Engineer: One methionine on a target helix meets all three CDR loops of this nanobody. The target is a Sel1 repeat family protein from Pseudomonadota, possibly a single domain of it.

Target sequence: MPFSDIEIQPGGLLGADANADEFYQAGLACAAGVGSEMDLISAHKWFNLAVSKGHEEARVQRQEMADMLSSEEVKVALSSARDWLSLAN

Starting nanobody: EVQLVESGGGLVQPGGSLTLSCAASGFTVSTNVMAWYRQAPGKKRELVAGIYKSGFTIYMDSVKGRFTISRDNAKNSVYLQMNSLRAEDTAVYYCARIAGATSHKFKVDHWGQGTLVTVSS

The predicted pose of the binder on its target:
Amino acid sequence: MPFSDIEIQPGGLLGADANADEFYQAGLACAAGVGSEMDLISAHKWFNLAVSKGHEEARVQRQEMADMLSSEEVKVALSSARDWLSLAN
Amino acid sequence: EVQLVESGGGLVQPGGSLTLSCAASGFTVSTNVMAWYRQAPGKKRELVAGIYKSGFTIYMDSVKGRFTISRDNAKNSVYLQMNSLRAEDTAVYYCARIAGATSHKFKVDHWGQGTLVTVSS
Repeated sequence: MPFSDIEIQPGGLLGADANADEFYQAGLACAAGVGSEMDLISAHKWFNLAVSKGHEEARVQRQEMADMLSSEEVKVALSSARDWLSLAN
Repeated sequence: EVQLVESGGGLVQPGGSLTLSCAASGFTVSTNVMAWYRQAPGKKRELVAGIYKSGFTIYMDSVKGRFTISRDNAKNSVYLQMNSLRAEDTAVYYCARIAGATSHKFKVDHWGQGTLVTVSS
């Protein structure tokens, strides 16, 4: 299968040493559906990781995802962020 | 009472431009997620562009670089600037207010009546 037929999810190439802006841009890409379908759970995850690295504008975007998603979906996003950090280290 | 009234549709040649307007009443545009959808004959209504409460904008792939969603909080209105129009952009365009989402899809709670855009030589 040619590489151009494989969609790489935003943030899929990031490691644990990514800076706050890289996480933030991954969040924006997920929220916008850039390169893949829109994924607001993943957007919340990436914004949350950006916030943990000191990205203040990501707080606004994280809250906007949380306001749109169900509480169950927010719980999935939070656990996904924790799981991602565990695997990336 | 929530109302969304679209205007600005019409007949345009390929490569042309149009600006669609959506006048909102009964709520404040800037504190809501707003979107434009379109429906071509025989097709499902599809998301074209959205603007989050924060002002961040999203676009379907086929319109990126050609369409721009914006809002004017003083006029309580949302706009869709459409440039470099193509025949496949022919559709009824709808303004929408978003009340929530699943992870992959916005949930619309109010639709406008729609405005027809025809792109034909």

Analyst: That is target M68, numbering sequentially along each chain rather than by an antibody scheme. All structures and binding effects here are computed predictions, not measurements. Each variant is compared with the reference, the best design so far.

Engineer: Binder F106, in CDR3, rests against target M38 and M68. Is F106->R worth synthesizing for tighter binding?

Analyst: No, it is predicted to bind far worse. No reliable pose emerges, but a charged group probably sits poorly against nonpolar methionines.

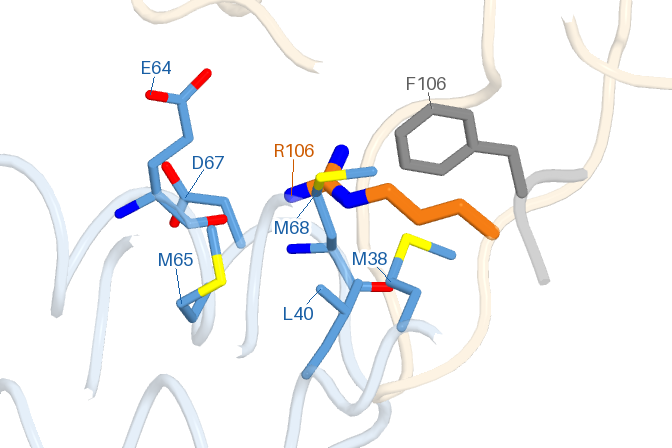
F106->R overlaid on the reference pose near target M38 and M68, with the old side chain gray, the new one orange and target residues blue. In every panel, a dashed line is a polar contact in that particular model; a bond that most other predictions lack is treated as absent in the text.

Engineer: Binder H104, also in CDR3, lies against target E37 and D39, hydrogen bonding to E37 and the M38 backbone. What happens if I introduce H104->N?

Analyst: Predicted binding stays about level, and the reference stands. Asparagine only grazes E37 and M38, and binder S103 loses hydrogen bonds to the target's L40 and I41 backbone. The contacts don't explain why that costs so little.

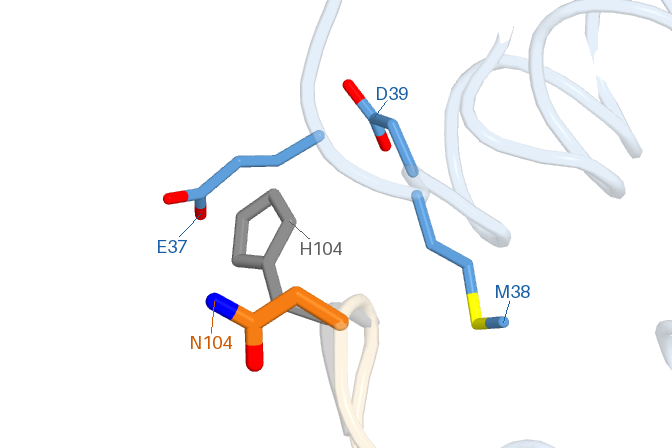
H104->N beside target E37, M38 and D39.

Engineer: Would F106->Y, at the position facing target M38 and M68, be preferred over the reference?

Analyst: No, the reference is expected to bind far better. The variant's placement is uncertain. Since the ring is retained, I infer that this spot tolerates neither the hydroxyl's polarity nor, perhaps, its added length.

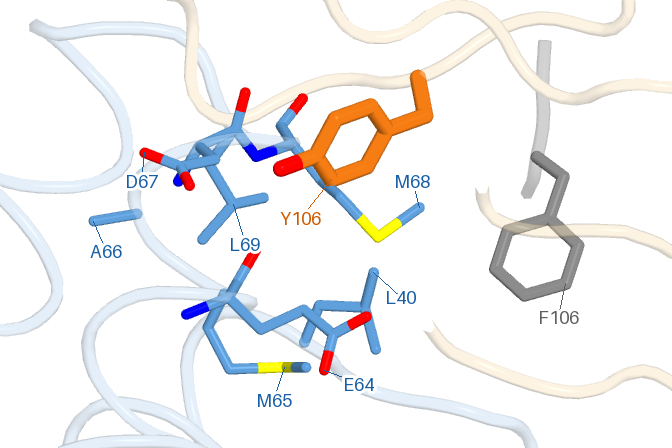
F106->Y overlaid on the reference pose near target L40, M65 and M68.

Engineer: Is H104->L worth making, replacing the histidine on the target's E37 to D39 loop?

Analyst: No, it is predicted to bind worse, and it has no dependable pose. Leucine cannot hydrogen bond through its side chain, and likely suits this acidic loop poorly.

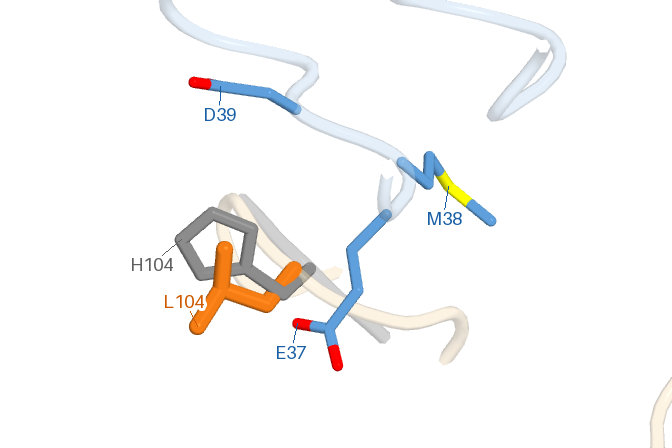
H104->L beside target E37, M38 and D39.

Engineer: Binder Y52, in CDR2, hydrogen bonds to the target's A31 backbone and nestles against A31, E64, M65 and M68. What does Y52->F/H104->Y do, changing the histidine on the acidic loop too?

Analyst: Computed binding decreases. F52 loses A31, and Y104 touches only D39. Binder K53 loses its salt bridge to target D67, while binder F56 shifts from target A32 to A31. Lost hydrogen bonds may be the cause, but this pairing cannot separate the mutations.

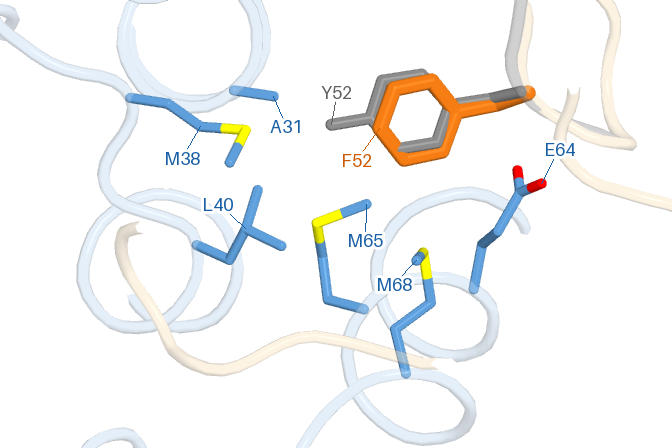
Y52->F among target A31, E64, M65 and M68.

Engineer: Binder K53, in CDR2, contacts target E64 and pairs with D67. Binder S103, in CDR3, hydrogen bonds to target D39, the L40 and I41 backbone and, through its own backbone, E73. Would K53->H/S103->W be preferred?

Analyst: No, the predictions favor the reference by a wide margin. The variant cannot be placed confidently. Losing the positive charge or crowding the serine's niche could each be responsible.

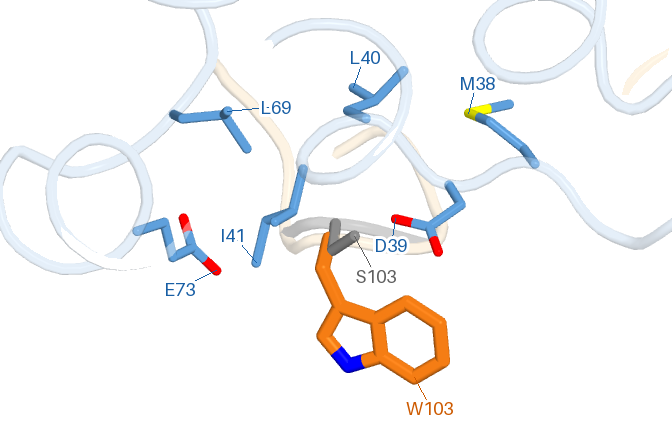
S103->W near target D39, L40, I41 and E73.

Engineer: Back at the histidine against target E37 and D39, does H104->K merit synthesis?

Analyst: Probably not; modelled binding looks unchanged, so histidine stays. Lysine touches both acids and forms a salt bridge with D39, which may offset the lost hydrogen bonds. Binder F56 also loses contact with target A32.

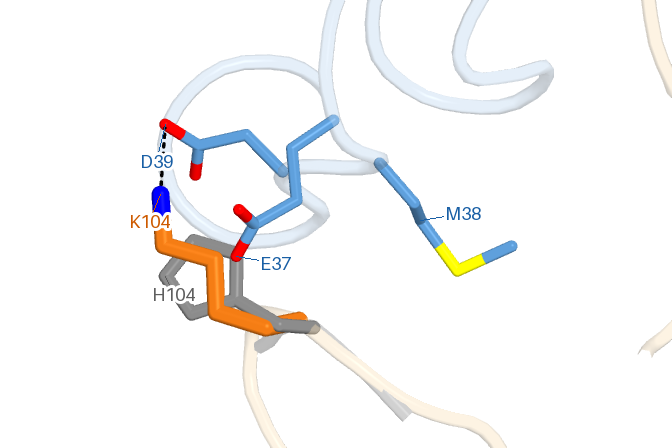
H104->K beside target E37, M38 and D39.

Engineer: Suppose I introduce S103->Y alone, where serine bonds to the target's D39 to I41 stretch. What happens?

Analyst: Predicted binding decreases. Tyrosine keeps the main-chain bonds to L40 and E73 and still touches I41, but the serine hydroxyl's bonds disappear. Neighboring binder H104 loses its hydrogen bonds and its D39 contact. The ring seems too large for this network.

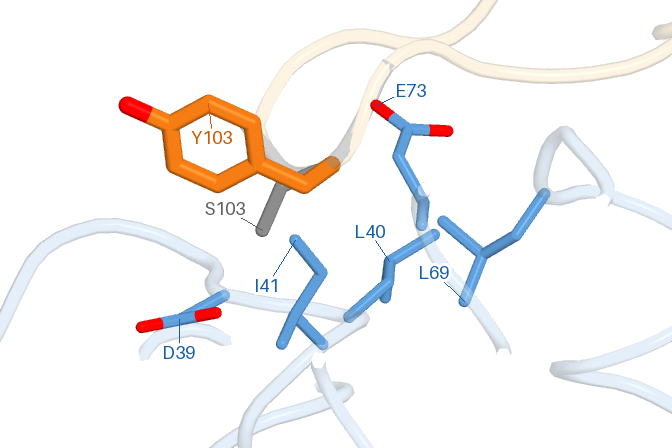
S103->Y near target D39, L40, I41 and E73.

Engineer: Binder S54, in CDR2, hydrogen bonds to target Q61 and E64. Would S54->D engage the target better?

Analyst: No, the reference is predicted to bind far better. No trustworthy pose results, but aspartate would put a negative charge beside E64, so repulsion is plausible.

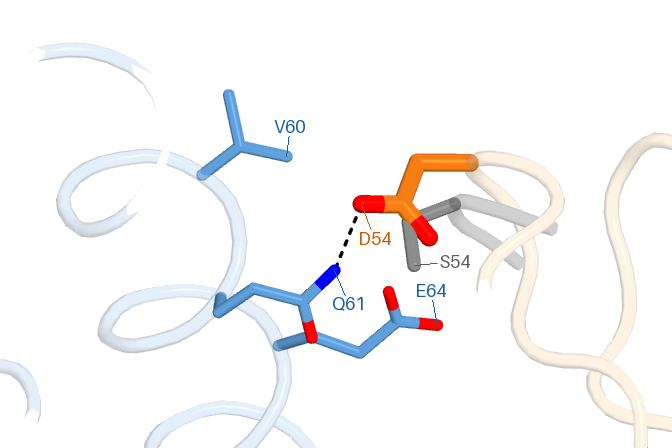
S54->D near target V60, Q61 and E64.

Engineer: Is Y52->E worth synthesizing, replacing the ring that lies among target A31, E64, M65 and M68?

Analyst: No, expected binding is far weaker, and the pose is unresolved. Glutamate probably sacrifices packing against the methionines while bringing like charge near E64.

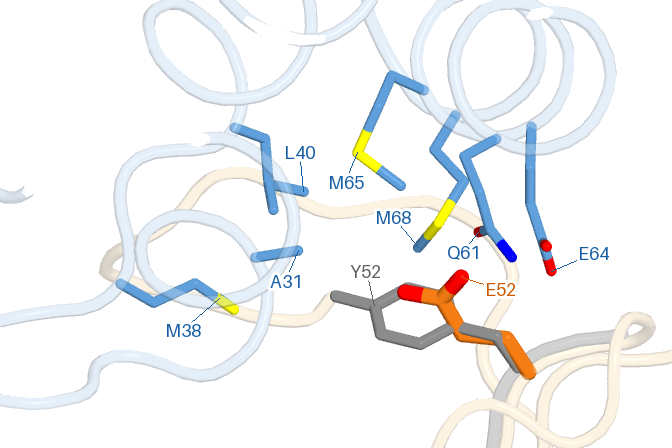
Y52->E overlaid on the reference pose near target A31, E64, M65 and M68.

Engineer: What if I put a hydrophobic side chain against those same target residues, with Y52->I?

Analyst: Computed binding falls sharply, again without a reliable pose. Hydrophobicity alone seems insufficient, as isoleucine lacks tyrosine's reach, flat face and hydroxyl.

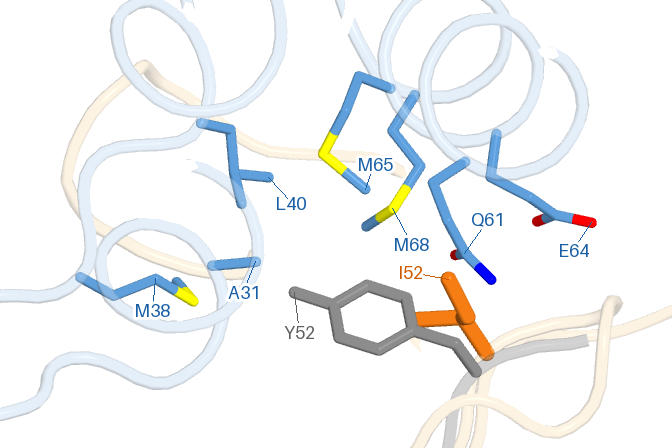
Y52->I among target A31, E64, M65 and M68.

Engineer: The tyrosine's hydroxyl bonds to target A31, and threonine has a hydroxyl too. Would Y52->T be preferred?

Analyst: No, the reference is modelled as binding far better. The new contacts are uncertain, but threonine is probably too short to reach A31 or fill the ring's space.

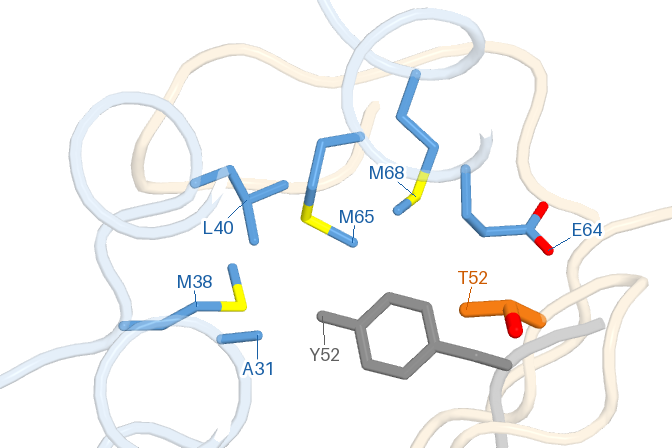
Y52->T among target A31, E64, M65 and M68.

Engineer: Binder I98, in CDR3, only brushes target M68. Is I98->V worth making?

Analyst: Yes, likely so: predicted binding improves, and this becomes the reference. Valine also just brushes M68, and binder H104 loses its hydrogen bond to target E37, so the contacts don't explain the gain.

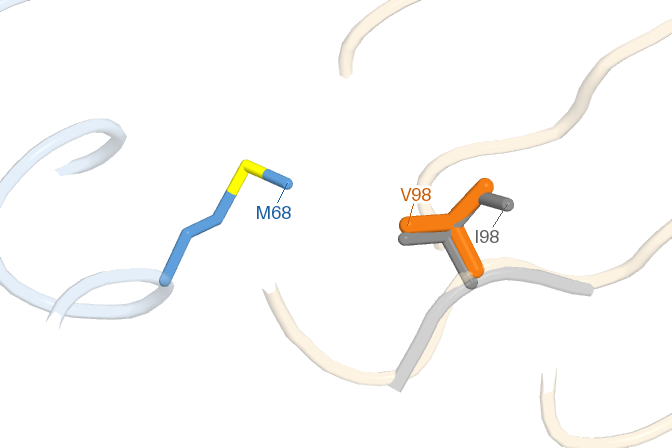
I98->V beside target M68.

Engineer: Binder K53 touches target E64 and pairs with D67, while G100, in CDR3, hardly reaches target M68. What happens with K53->R/G100->K?

Analyst: Modelled binding increases, and both join V98 in the reference. R53 forms salt bridges with both E64 and D67. K100 leans on M68 and hydrogen bonds to the D67 backbone. Long, positive side chains appear to suit this acidic helix, though neither mutation can be credited alone.

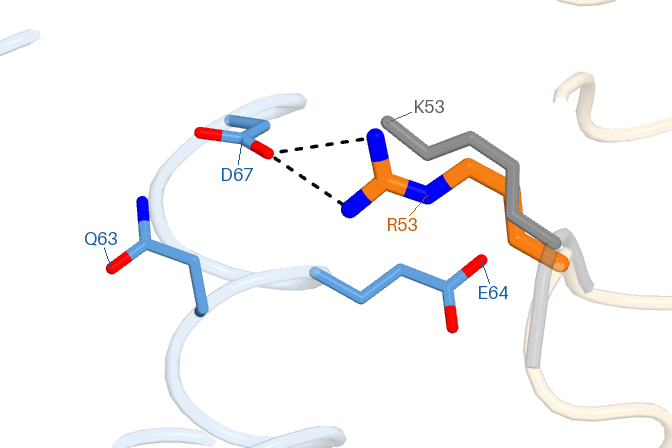
K53->R near target Q63, E64 and D67.

Engineer: Binder H104 now touches target E37 and D39 and bonds to the M38 backbone. Would H104->Y alone be preferred?

Analyst: No, the reference is predicted to bind better. Tyrosine keeps only the D39 contact. With asparagine and lysine tolerated and leucine not, this loop appears to prefer polar side chains over largely hydrophobic ones.

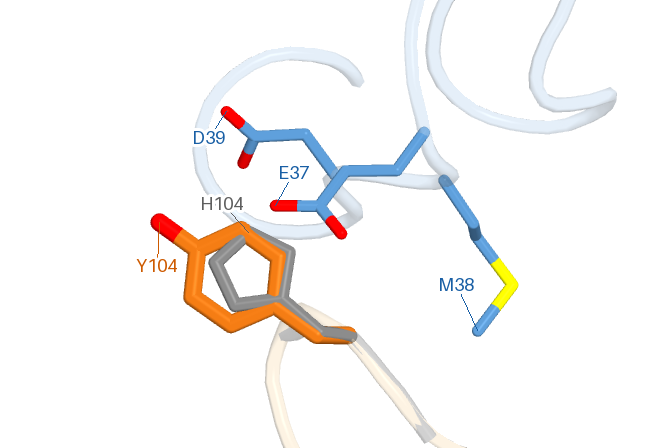
H104->Y beside target E37, M38 and D39.

Engineer: Binder R53 bridges target E64 and D67. Is R53->Y worth synthesizing?

Analyst: No, it is expected to bind far worse. There is no convincing pose, and the likely cause is that a neutral ring cannot replace those salt bridges.

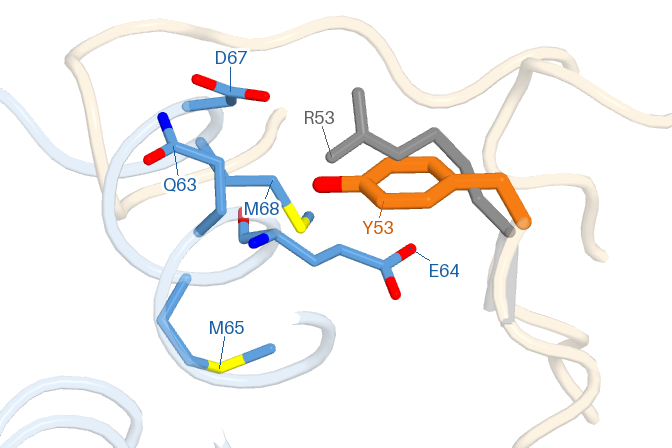
R53->Y overlaid on the reference pose near target E64, D67 and M68.

Engineer: Binder F56, in CDR2, now rests on target L28. What does introducing F56->M do?

Analyst: Predicted binding increases, and the reference takes on M56. It keeps L28 and adds target A31, perhaps because a flexible chain follows this nonpolar surface better than a rigid ring.

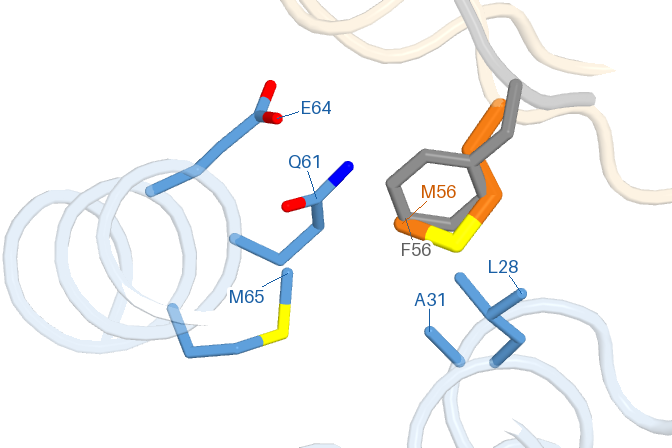
F56->M near target L28, A31 and Q61.

Engineer: Binder Y59, in CDR2, skims target A32, and S103 holds its network with target D39, L40, I41 and E73. Would Y59->R/S103->N be preferred?

Analyst: No, computed binding is better for the reference. R59 still only skims A32, while N103 keeps the hydrogen bonds and adds packing against D39. The contacts don't account for the decline, and either mutation could cause it.

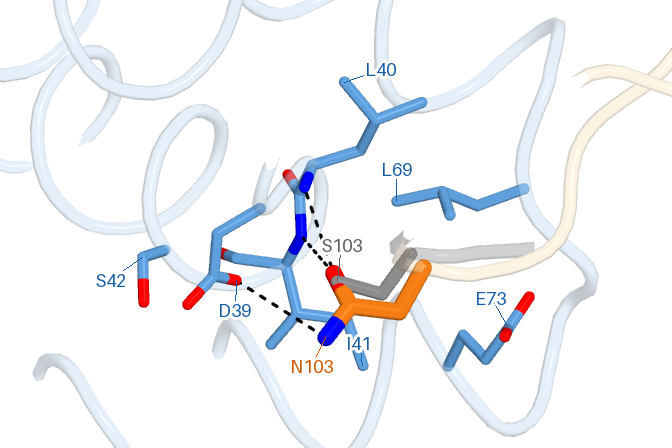
S103->N near target D39, L40, I41 and E73.

Engineer: Which design comes out best overall?

Analyst: The one carrying K53->R/F56->M/I98->V/G100->K. It is predicted to bind far better than the start, with a confidently modelled interface.

Its sequence: EVQLVESGGGLVQPGGSLTLSCAASGFTVSTNVMAWYRQAPGKKRELVAGIYRSGMTIYMDSVKGRFTISRDNAKNSVYLQMNSLRAEDTAVYYCARVAKATSHKFKVDHWGQGTLVTVSS

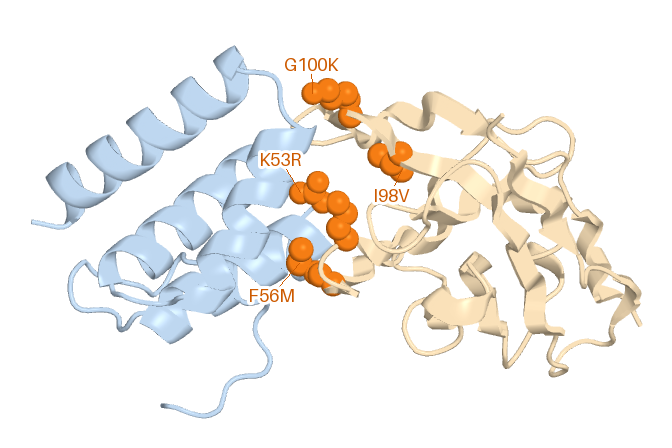
The whole final complex, with the target pale blue, the binder pale orange and side chains that differ from the start as orange spheres.

Engineer: So what does this target want from a binder?

Analyst: The predictions favor nonpolar packing around target M68, supplied by binder V33, Y52, A101 and F106, with K100 alongside. Position 52 does best as tyrosine, whose hydroxyl reaches the target's A31 backbone, and 106 as phenylalanine. Binder M56 and I58 cover the target's L28, A31 and A32 patch, and valine is favored at 98 for reasons that remain unclear.

Around that core, they favor partners for the target's acids. Binder R53 and K100, assessed together, engage the helix bearing E64 and D67, with S54 also bonding to E64. At the target's E37 to I41 stretch, the preference is for a small serine at binder 103 and a polar residue at 104, where histidine, asparagine and lysine fare similarly.

They argue against short or acidic replacements for binder Y52, arginine or tyrosine at 106, aspartate at 54, a neutral ring at 53, bulky rings at 103, and leucine or tyrosine at 104.